# Substitutions in an antibody Fv modelled against response regulator SirA

The target is the response regulator SirA from Eubacteriales.

Target sequence: MYNSVIVINSETLGRGDDGVGSSLLGVFLRKILASPVRPDAIIFYNSGVKLLTNGSLFLDILNALEQYGVELIACGTCVYKVCGQHSLLVGRISNMDEIGQILLYARKTLTL

Starting Fv, numbered sequentially along each chain: VH: QITLKESGPTLVKPTQTLTLTCTFSGFSLSTRAVAVSWIRQPPGKALEWLASIFAYDQKRYNPSLKSRLTVTKDTSKNQVVLTMTNMDPVDTATYYCARTYPGALDYWGQGTLVTVSS VL: DIQMTQSPSSLSTSVGDRVTITCRASQDVLKVFAWYQQKPGKAPKLLIYDATKLQSGVASRFSGSGSGTDFTFTISSLQPEDVATYFCQQSLPLSATFGQGTKLEIK

Predicted complex (target, then binder):
């Protein structure tokens, strides 16, 4: 059962300036790592799945979050269609059946 | 309480494949973000991380050894298995399994010395 | 890979003395950093995680400080049972690395 879940659906925090949005996402992920209160999972879909693959600026921080007990869960269709691959460098691939259940039953969901 | 124990051969000949089993109790590798890691220590030398496997089957390998290592799990038996191919005398070490949670190796097995010699 | 430079490699001092061991990482590892104690013939034991946090059941004379690249481990007053080798570890990237260790002895 999931108590707190974060959804990341793009490579940036918010819409607008991509440079600012990328910088803000990095700051936010570092804040999660430093916090005594962390989400149970971060769900990635659409272009957000790129953050879990080669070339991402956030692989080190995401790896640390995973080691600290945060599940990193990516939509498999998104990984295949957006990244052209079937594997990730960090986190795990799942499907919309599992992801949908997590989102519907989590006590708290925050979409960035 | 939480325990881990390494088992497998203590003597291996050069070129052979080493298979070690970590059997653990007091926790399940079905809990989110828990992992089991393998670490080795040659006599009198530093610890070297080898591999980790998470509850959801994500695996990490030391890049200098990646081509020789395979880690698998059997959650119903509370076991993790390390396989290391093409053993050499320089691989003589004490091999440990340990639990990763939260972000550190908080419980370790007692270790098993594996000697590689003709 | 991130290299860990731990110093000193060995240290001999007296009961009651303050002990300081340092580690430097070749790149920023934030606070994703731990310290371990290993007594002769035994497996390592976690003492400090997140660079500064004391593991449950560990004596308060042990402490850790630092972030980024420079980390320090301190024993405020050395006890006879603290004879051991001490290791630092970083685990920020996809590959963890340990320091080479510090062998602590009593004069």
């Amino acid at each position: 059962m999931y108590n707190s879940v974060i959804v990341i659906n793009s490579e940036t925090l918010g819409r607008g300036d991509d440079g600012v949005g990328s910088s803000l996402l990095g700051v936010f992920l570092r804040k999660i790592l430093a916090s005594p209160v962390r989400p149970d999972a971060i769900i990635f879909y659409n272009s957000g799945v790129k953050l879990l693959t080669n070339g991402s600026l956030f692989l080190d921080i995401l790896n640390a979050l995973e080691q600290y007990g945060v599940e990193l869960i990516a939509c498999g269709t998104c990984v295949y269609k957006v990244c052209g691959q079937h594997s990730l460098l960090v986190g795990r691939i799942s499907n919309m059946d599992e992801i949908g259940q997590i989102l519907l039953y989590a006590r708290k969901t925050l979409t960035l | 309480q939480i325990t881990l124990k390494e088992s497998g051969p203590t003597l291996v000949k050069p070129t052979q494949t080493l298979t070690l089993t970590c059997t653990f109790s007091g926790f399940s590798l079905s809990t989110r973000a828990v992992a089991v890691s393998w670490i080795r220590q040659p006599p009198g030398k530093a610890l070297e991380w080898l591999a980790s496997i998470f509850a959801y089957d994500q695996k990490r390998y030391n890049p200098s050894l990646k081509s020789r290592l395979t880690v698998t799990k059997d959650t119903s038996k509370n076991q993790v298995v390390l396989t290391m191919t093409n053993m050499d005398p320089v691989d003589t070490a004490t091999y440990y399994c340990a639990r990763t949670y939260p972000g550190a190796l908080d419980y370790w097995g007692q270790g098993t010395l594996v000697t590689v010699s003709s | 890979d991130i290299q860990m430079t731990q110093s000193p490699s060995s240290l001999s001092t007296s009961v009651g003395d303050r002990v300081t061991i340092t580690c430097r990482a070749s790149q920023d590892v934030l606070k994703v950093f731990a310290w371990y104690q290993q007594k002769p013939g035994k497996a390592p034991k976690l003492l400090i995680y997140d660079a500064t946090k004391l593991q449950s059941g560990v004596a308060s004379r042990f402490s850790g400080s630092g972030s980024g690249t420079d980390f320090t481990f301190t024993i405020s007053s050395l006890q006879p049972e603290d004879v051991a080798t001490y290791f630092c570890q970083q685990s920020l990237p996809l590959s963890a690395t340990f320091g080479q260790g510090t062998k602590l002895e009593i004069k």

All structures are computer models, and all binding effects are predicted from them rather than measured.

## 1. Light-chain A96S

The binder is changed by light-chain A96S, and a large impairment of binding is predicted. Ala96, in CDR-L3, has no stable target contact, yet the serine design cannot be placed reliably on the target. The contacts do not explain this loss. The starting Fv remains the working design.

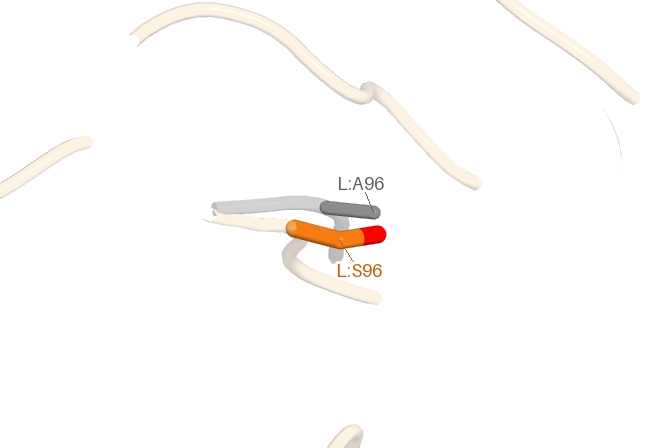
Light-chain A96S is shown with the old side chain gray and the new one orange; target residues, blue in close-ups, are too distant to appear here. Here and below, any dashes link polar atoms that lie close in one sampled model; the description keeps to bonds found in a majority of the models.

## 2. Heavy-chain A33G

Heavy-chain A33G is evaluated, and the result is a looser predicted binder than the working design. Ala33, in CDR-H1, rests against target Gly69. Glycine removes its methyl group and frees the backbone, either of which may explain why the binding geometry becomes uncertain.

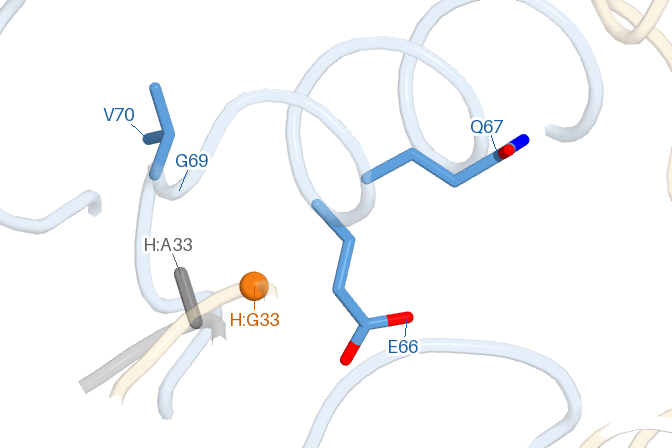
Heavy-chain A33G is shown with target Glu66, Gln67, Gly69 and Val70.

## 3. Heavy-chain R60G + light-chain L92I

Against the working design, heavy-chain R60G + light-chain L92I likely loses heavily on predicted binding. Arg60, in CDR-H2, forms a salt bridge with target Glu66 and a hydrogen bond to target Asn63. Leu92, in CDR-L3, lies against target Asp60 and bonds to the same asparagine through its backbone. No dependable complex emerges. Losing the charge pair is a plausible cause, but the substitutions are not separated.

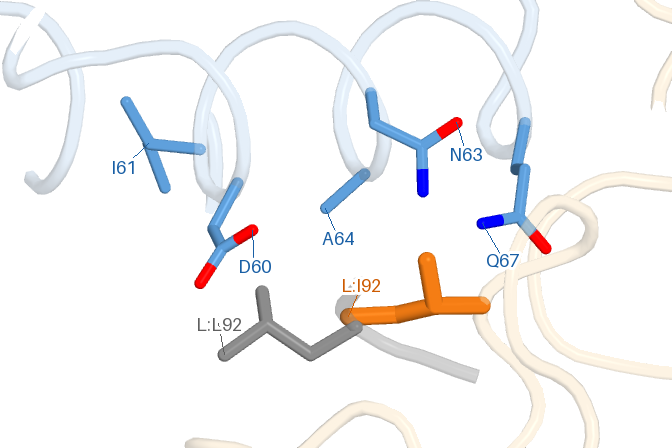
Light-chain L92I is overlaid on the earlier design's pose, near target Asp60, Asn63 and Gln67.

## 4. Heavy-chain A33L

Heavy-chain A33L is introduced, and what follows is a severe impairment of predicted binding. Alanine touches target Gly69, whereas leucine leaves the binding mode unresolved. Since glycine also fares worse, the position appears to suit a small side chain better than a bulky one or none.

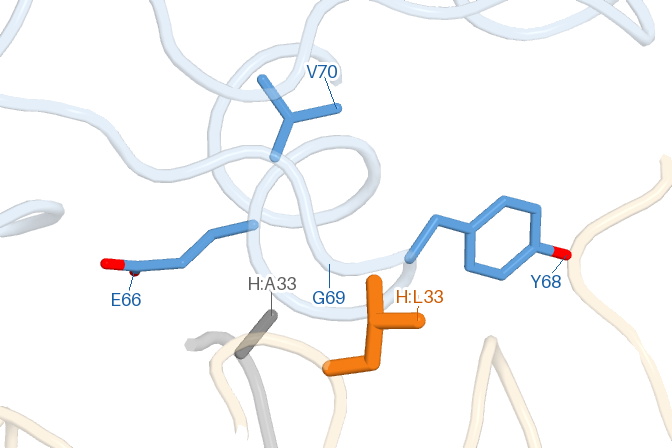
Heavy-chain A33L appears beside target Glu66, Tyr68, Gly69 and Val70.

## 5. Heavy-chain G103D + light-chain L92Y

The pair under evaluation is heavy-chain G103D + light-chain L92Y, and the design is expected to bind far more loosely. Gly103, in CDR-H3, shares a backbone-to-backbone hydrogen bond with target Gln67, while light-chain Leu92 engages target Asp60 and Asn63. The new design has no well-defined placement. A carboxylate close to the target or a bulky ring beside its Asp60 could be responsible.

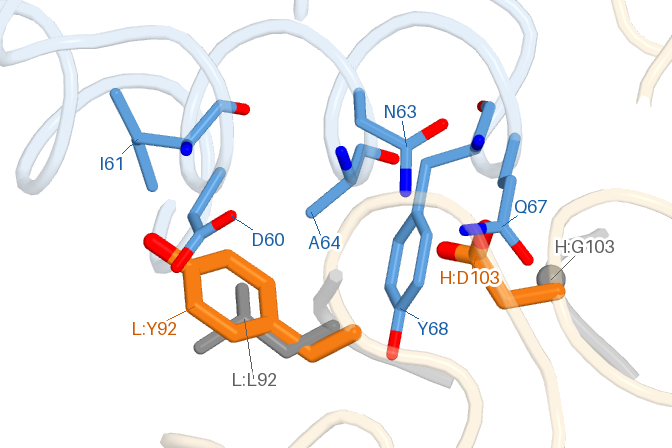
Heavy-chain G103D + light-chain L92Y is superimposed on the earlier design's pose, with target Asp60, Asn63, Gln67 and Tyr68.

## 6. Heavy-chain F54R + P102K

Against the working design, heavy-chain F54R + P102K likely wins on predicted binding by a wide margin. In CDR-H2, Arg54 keeps the packing of Phe54 against target Glu66 and adds a hydrogen bond to that residue's backbone. In CDR-H3, Pro102 grazes target Gln67, and Lys102 grazes both it and target Tyr68.

Other heavy-chain contacts shift. Arg32 now packs against target Gly69 and bonds to its backbone, while Ala33 loses contact there. Gln58 gains a hydrogen bond to target Glu66 as Tyr56 gives up its bond and packing with that residue. Added positive charge plausibly suits this acidic surface, although the comparison credits neither substitution alone. Both enter the working design.

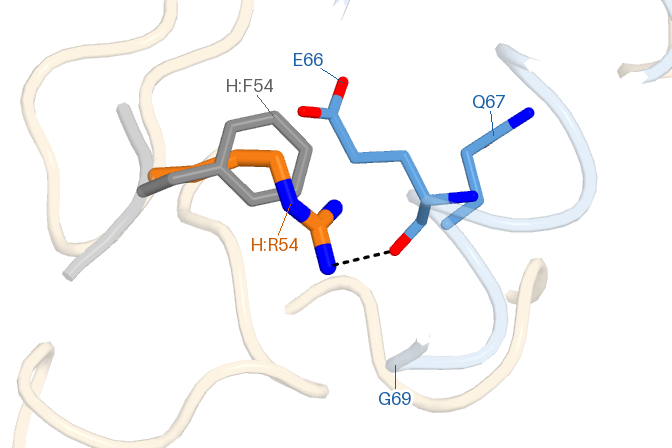
Heavy-chain F54R is shown with target Glu66, Gln67 and Gly69.

## 7. Heavy-chain G103Q + light-chain S91V

The binder receives heavy-chain G103Q + light-chain S91V, and computed binding is greatly impaired. In the working design, Gly103 now only brushes target Gln67 and Tyr68, and the backbone of Ser91, in CDR-L3, bonds to that glutamine. The substituted Fv finds no reliable orientation, perhaps because one or both larger side chains crowd this stretch of target helix.

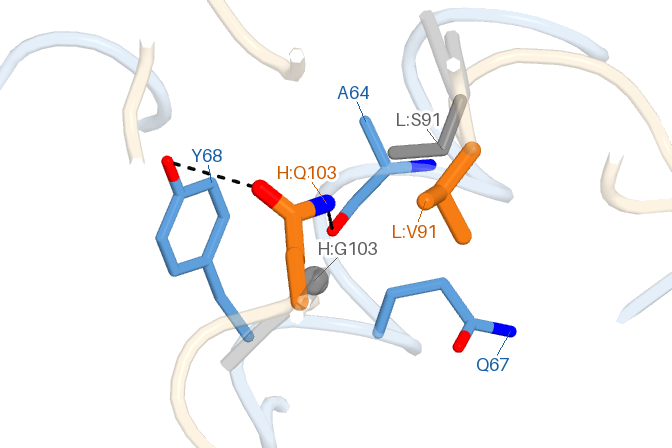
Heavy-chain G103Q + light-chain S91V is drawn with target Ala64, Gln67 and Tyr68.

## 8. Heavy-chain R54T

Heavy-chain R54T is assessed alone and gives a far looser predicted binder. Arg54 packs against target Glu66 and bonds to its backbone; with threonine, the complex is too uncertain to assign contacts. A short, β-branched side chain appears poorly suited here.

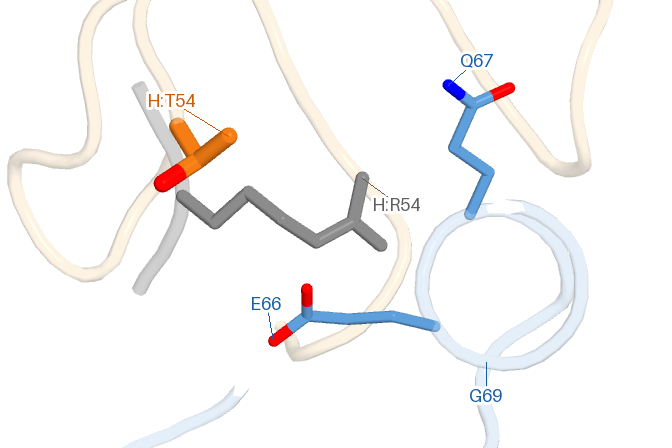
Heavy-chain R54T appears with target Glu66, Gln67 and Gly69.

## 9. Heavy-chain R32G + light-chain L30Q

Compared with the working design, heavy-chain R32G + light-chain L30Q likely loses on modelled binding. Arg32, in CDR-H1, forms a salt bridge with target Asp40, bonds to the backbones of target Asp40 and Gly69, and packs against both and target Glu71. Glycine merely skims target Glu66, and heavy-chain Arg54 loses its hydrogen bond. In CDR-L1, Gln30 lies against target Arg30 as leucine does, so the heavy-chain substitution is the more probable cause.

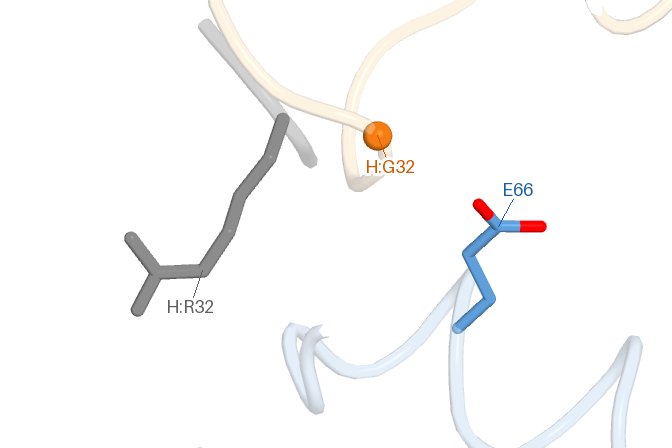
Heavy-chain R32G is shown near target Glu66, with the old binder laid onto the new pose.

## 10. Light-chain L92K

The binder is changed by light-chain L92K, and the predicted consequence is impaired binding. Lysine keeps the packing against target Asp60 and adds a salt bridge, while light-chain Leu30 and Pro93 gain packing nearby. However, light-chain residues 92 and 93 lose their backbone hydrogen bonds to target Asn63, and neighbouring Leu94 loses its packing there. The new charge pair apparently fails to repay the loop's lost hold on that asparagine.

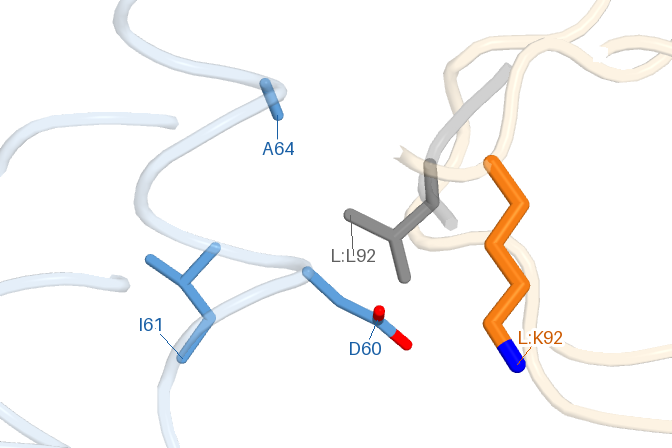
Light-chain L92K is drawn with target Asp60, Ile61 and Ala64.

## 11. Heavy-chain G103A

Heavy-chain G103A is evaluated, and the result is a tighter predicted binder than the working design. Glycine scarcely reaches target Gln67 and Tyr68, whereas alanine packs against both. Its methyl group probably fills a small gap without the bulk or polarity of aspartate or glutamine. Ala103 is carried forward.

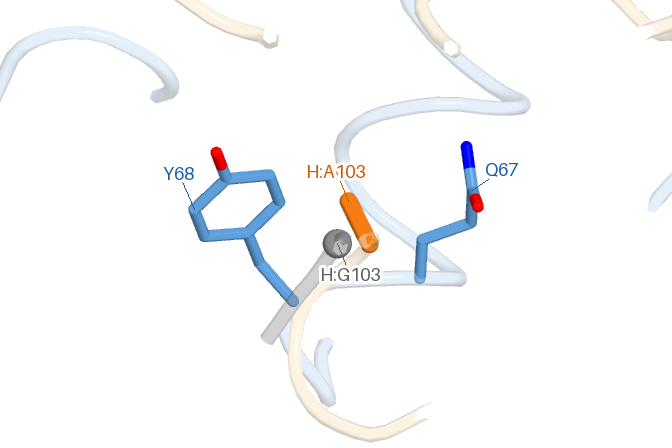
Heavy-chain G103A is shown beside target Gln67 and Tyr68.

## 12. Heavy-chain R54N + R60G

Against the working design, heavy-chain R54N + R60G likely loses a great deal of predicted binding. Both arginines engage target Glu66, and Arg60 also bonds to the backbone of target Leu89 and lies against target Val90. Without them, no trustworthy arrangement is found. Removing positive charge around the glutamate may be the reason, but the share of each substitution is unknown.

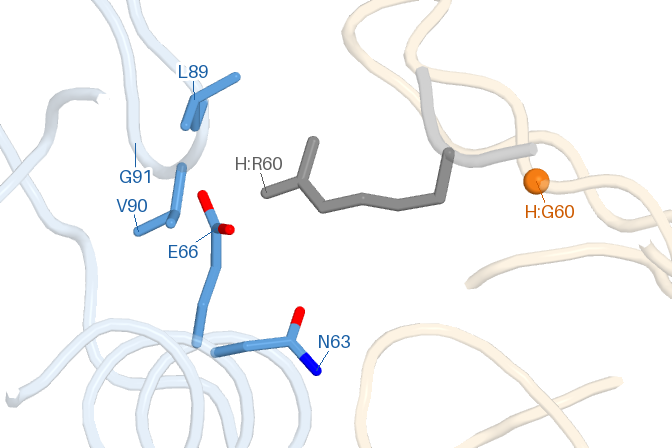
Heavy-chain R60G appears with target Asn63, Glu66, Leu89 and Val90.

## 13. Heavy-chain Q58E

Heavy-chain Q58E is introduced, and impaired binding is expected to follow. The amide of Gln58, in CDR-H2, hydrogen-bonds to target Glu66. Glutamate has a similar shape but lacks the donor and places one negative charge beside another, presumably turning attraction into repulsion.

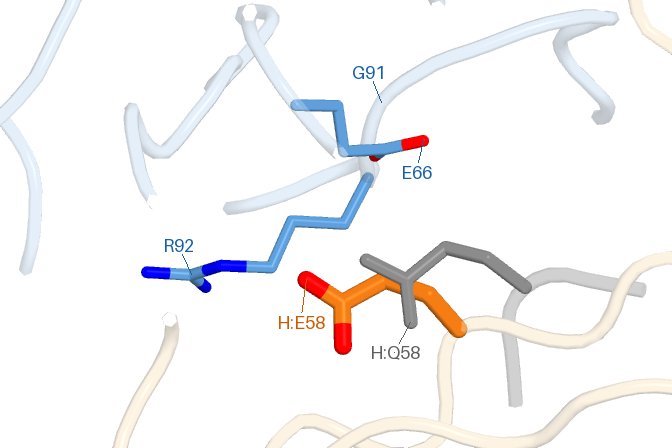
Heavy-chain Q58E is shown with target Glu66, Gly91 and Arg92.

## 14. Light-chain D50M

The substitution under evaluation is light-chain D50M, and the design is predicted to bind more loosely. Asp50, in CDR-L2, both packs against target Tyr68 and hydrogen-bonds to it. Methionine preserves only the packing, which suggests that the tyrosine benefits from a polar partner.

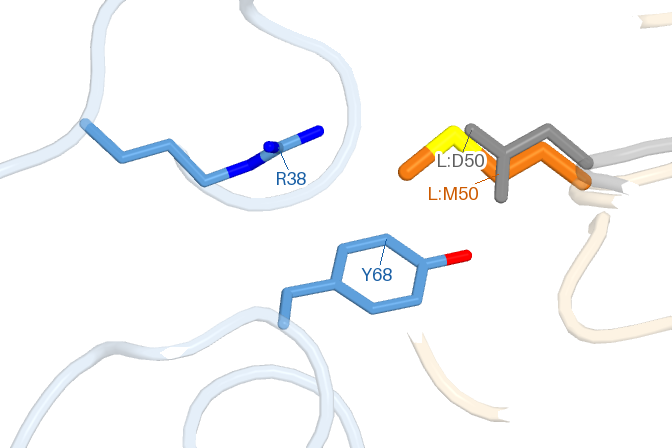
Light-chain D50M is drawn with target Arg38 and Tyr68.

## 15. Light-chain P93G

Set against the working design, light-chain P93G likely wins on computed binding. Proline and glycine make the same backbone hydrogen bond from CDR-L3 to target Asn63, so the contacts do not account for the gain. A less constrained backbone may let the loop settle more comfortably. Gly93 joins the working design.

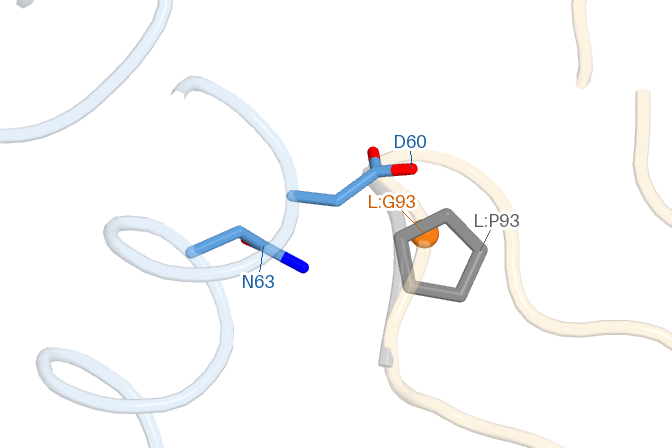
Light-chain P93G appears beside target Asp60 and Asn63.

## 16. Light-chain Q27G

The binder is changed by light-chain Q27G, with essentially no net effect on predicted binding. Gln27, in CDR-L1, has only a glancing contact with target Asp60, and glycine has no lasting one. The side chain seems to contribute little, and the working design keeps Gln27.

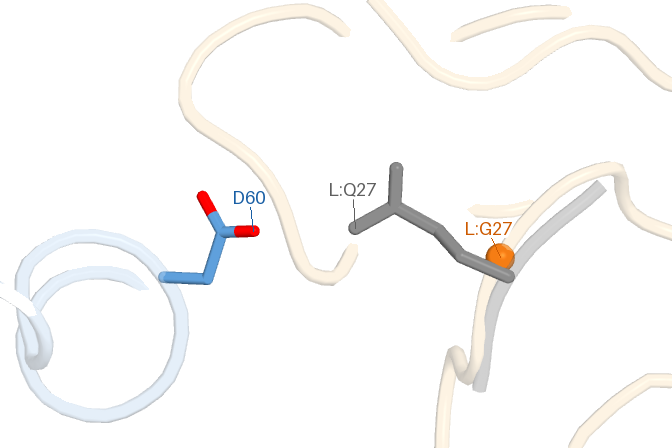
Light-chain Q27G is shown with target Asp60.

## 17. Heavy-chain R54G + A103G

Heavy-chain R54G + A103G is assessed and yields a looser predicted binder. Arg54, which at this stage only packs against target Glu66, gives way to a glycine with no stable contact. Position 103 goes from packing against target Gln67 and Tyr68 to skimming the glutamine. Heavy-chain Arg32 and Gln58 lose hydrogen bonds to target Asp40 and Glu66 respectively, light-chain Val32 leaves target Tyr68, and heavy-chain Lys102 approaches the like charge of target Arg38.

Either substitution may contribute. The loss is milder than with R54T, albeit in a different background, so missing arginine contacts may not fully explain the threonine result.

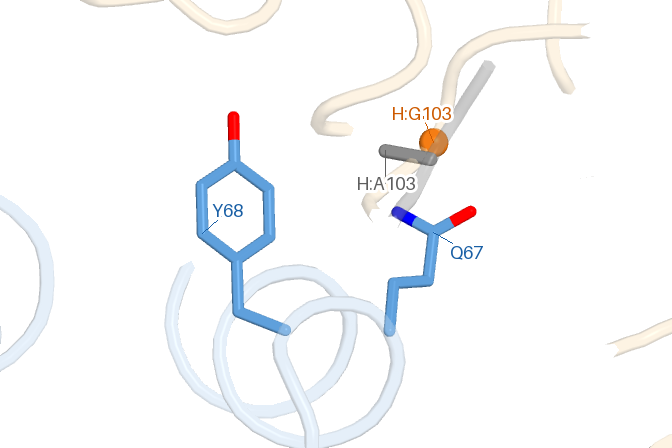
Heavy-chain A103G is drawn with target Gln67 and Tyr68.

## The resulting design and what the predictions favor

The best design carries heavy-chain F54R + P102K + G103A and light-chain P93G. It is predicted to bind far better than the starting Fv, and its interface is modelled with confidence.

Its sequence is: VH: QITLKESGPTLVKPTQTLTLTCTFSGFSLSTRAVAVSWIRQPPGKALEWLASIRAYDQKRYNPSLKSRLTVTKDTSKNQVVLTMTNMDPVDTATYYCARTYKAALDYWGQGTLVTVSS VL: DIQMTQSPSSLSTSVGDRVTITCRASQDVLKVFAWYQQKPGKAPKLLIYDATKLQSGVASRFSGSGSGTDFTFTISSLQPEDVATYFCQQSLGLSATFGQGTKLEIK

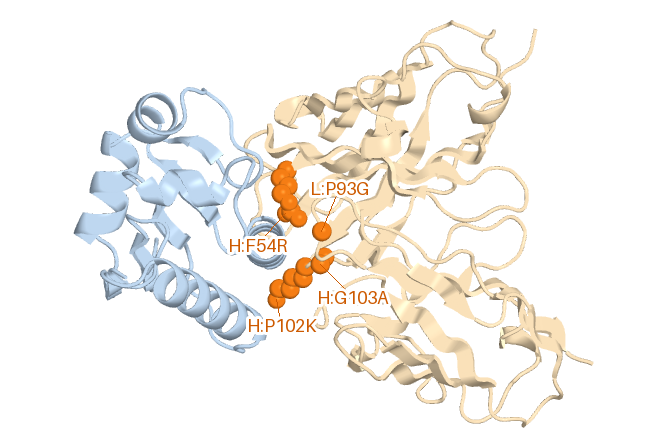
The whole final complex is shown with the target pale blue, the binder pale orange and the side chains that differ from the start as orange spheres.

On the heavy chain, the predictions favor long, basic or hydrogen-bond-donating side chains facing the target's acidic residues. Arg32 pairs with target Asp40, while Arg54, Gln58 and Arg60 surround target Glu66. The evidence for Arg32 and Arg60 comes from contacts and paired substitutions, as does that for Lys102, which ultimately packs against target Tyr68. Beside target Gln67 and Tyr68, position 103 does best with a small alanine.

On the light chain, they favor a hydrogen-bond acceptor, Asp50, for target Tyr68, and a CDR-L3 backbone that bonds to target Gln67 through Ser91 and to target Asn63 through Leu92 and Gly93.

They disfavor negative charge beside target Glu66, removing the interface arginines, and trading the bonds to target Asn63 for a salt bridge. They also favor retaining heavy-chain Ala33 and light-chain Ala96, where even small substitutions in the starting Fv weaken predicted binding.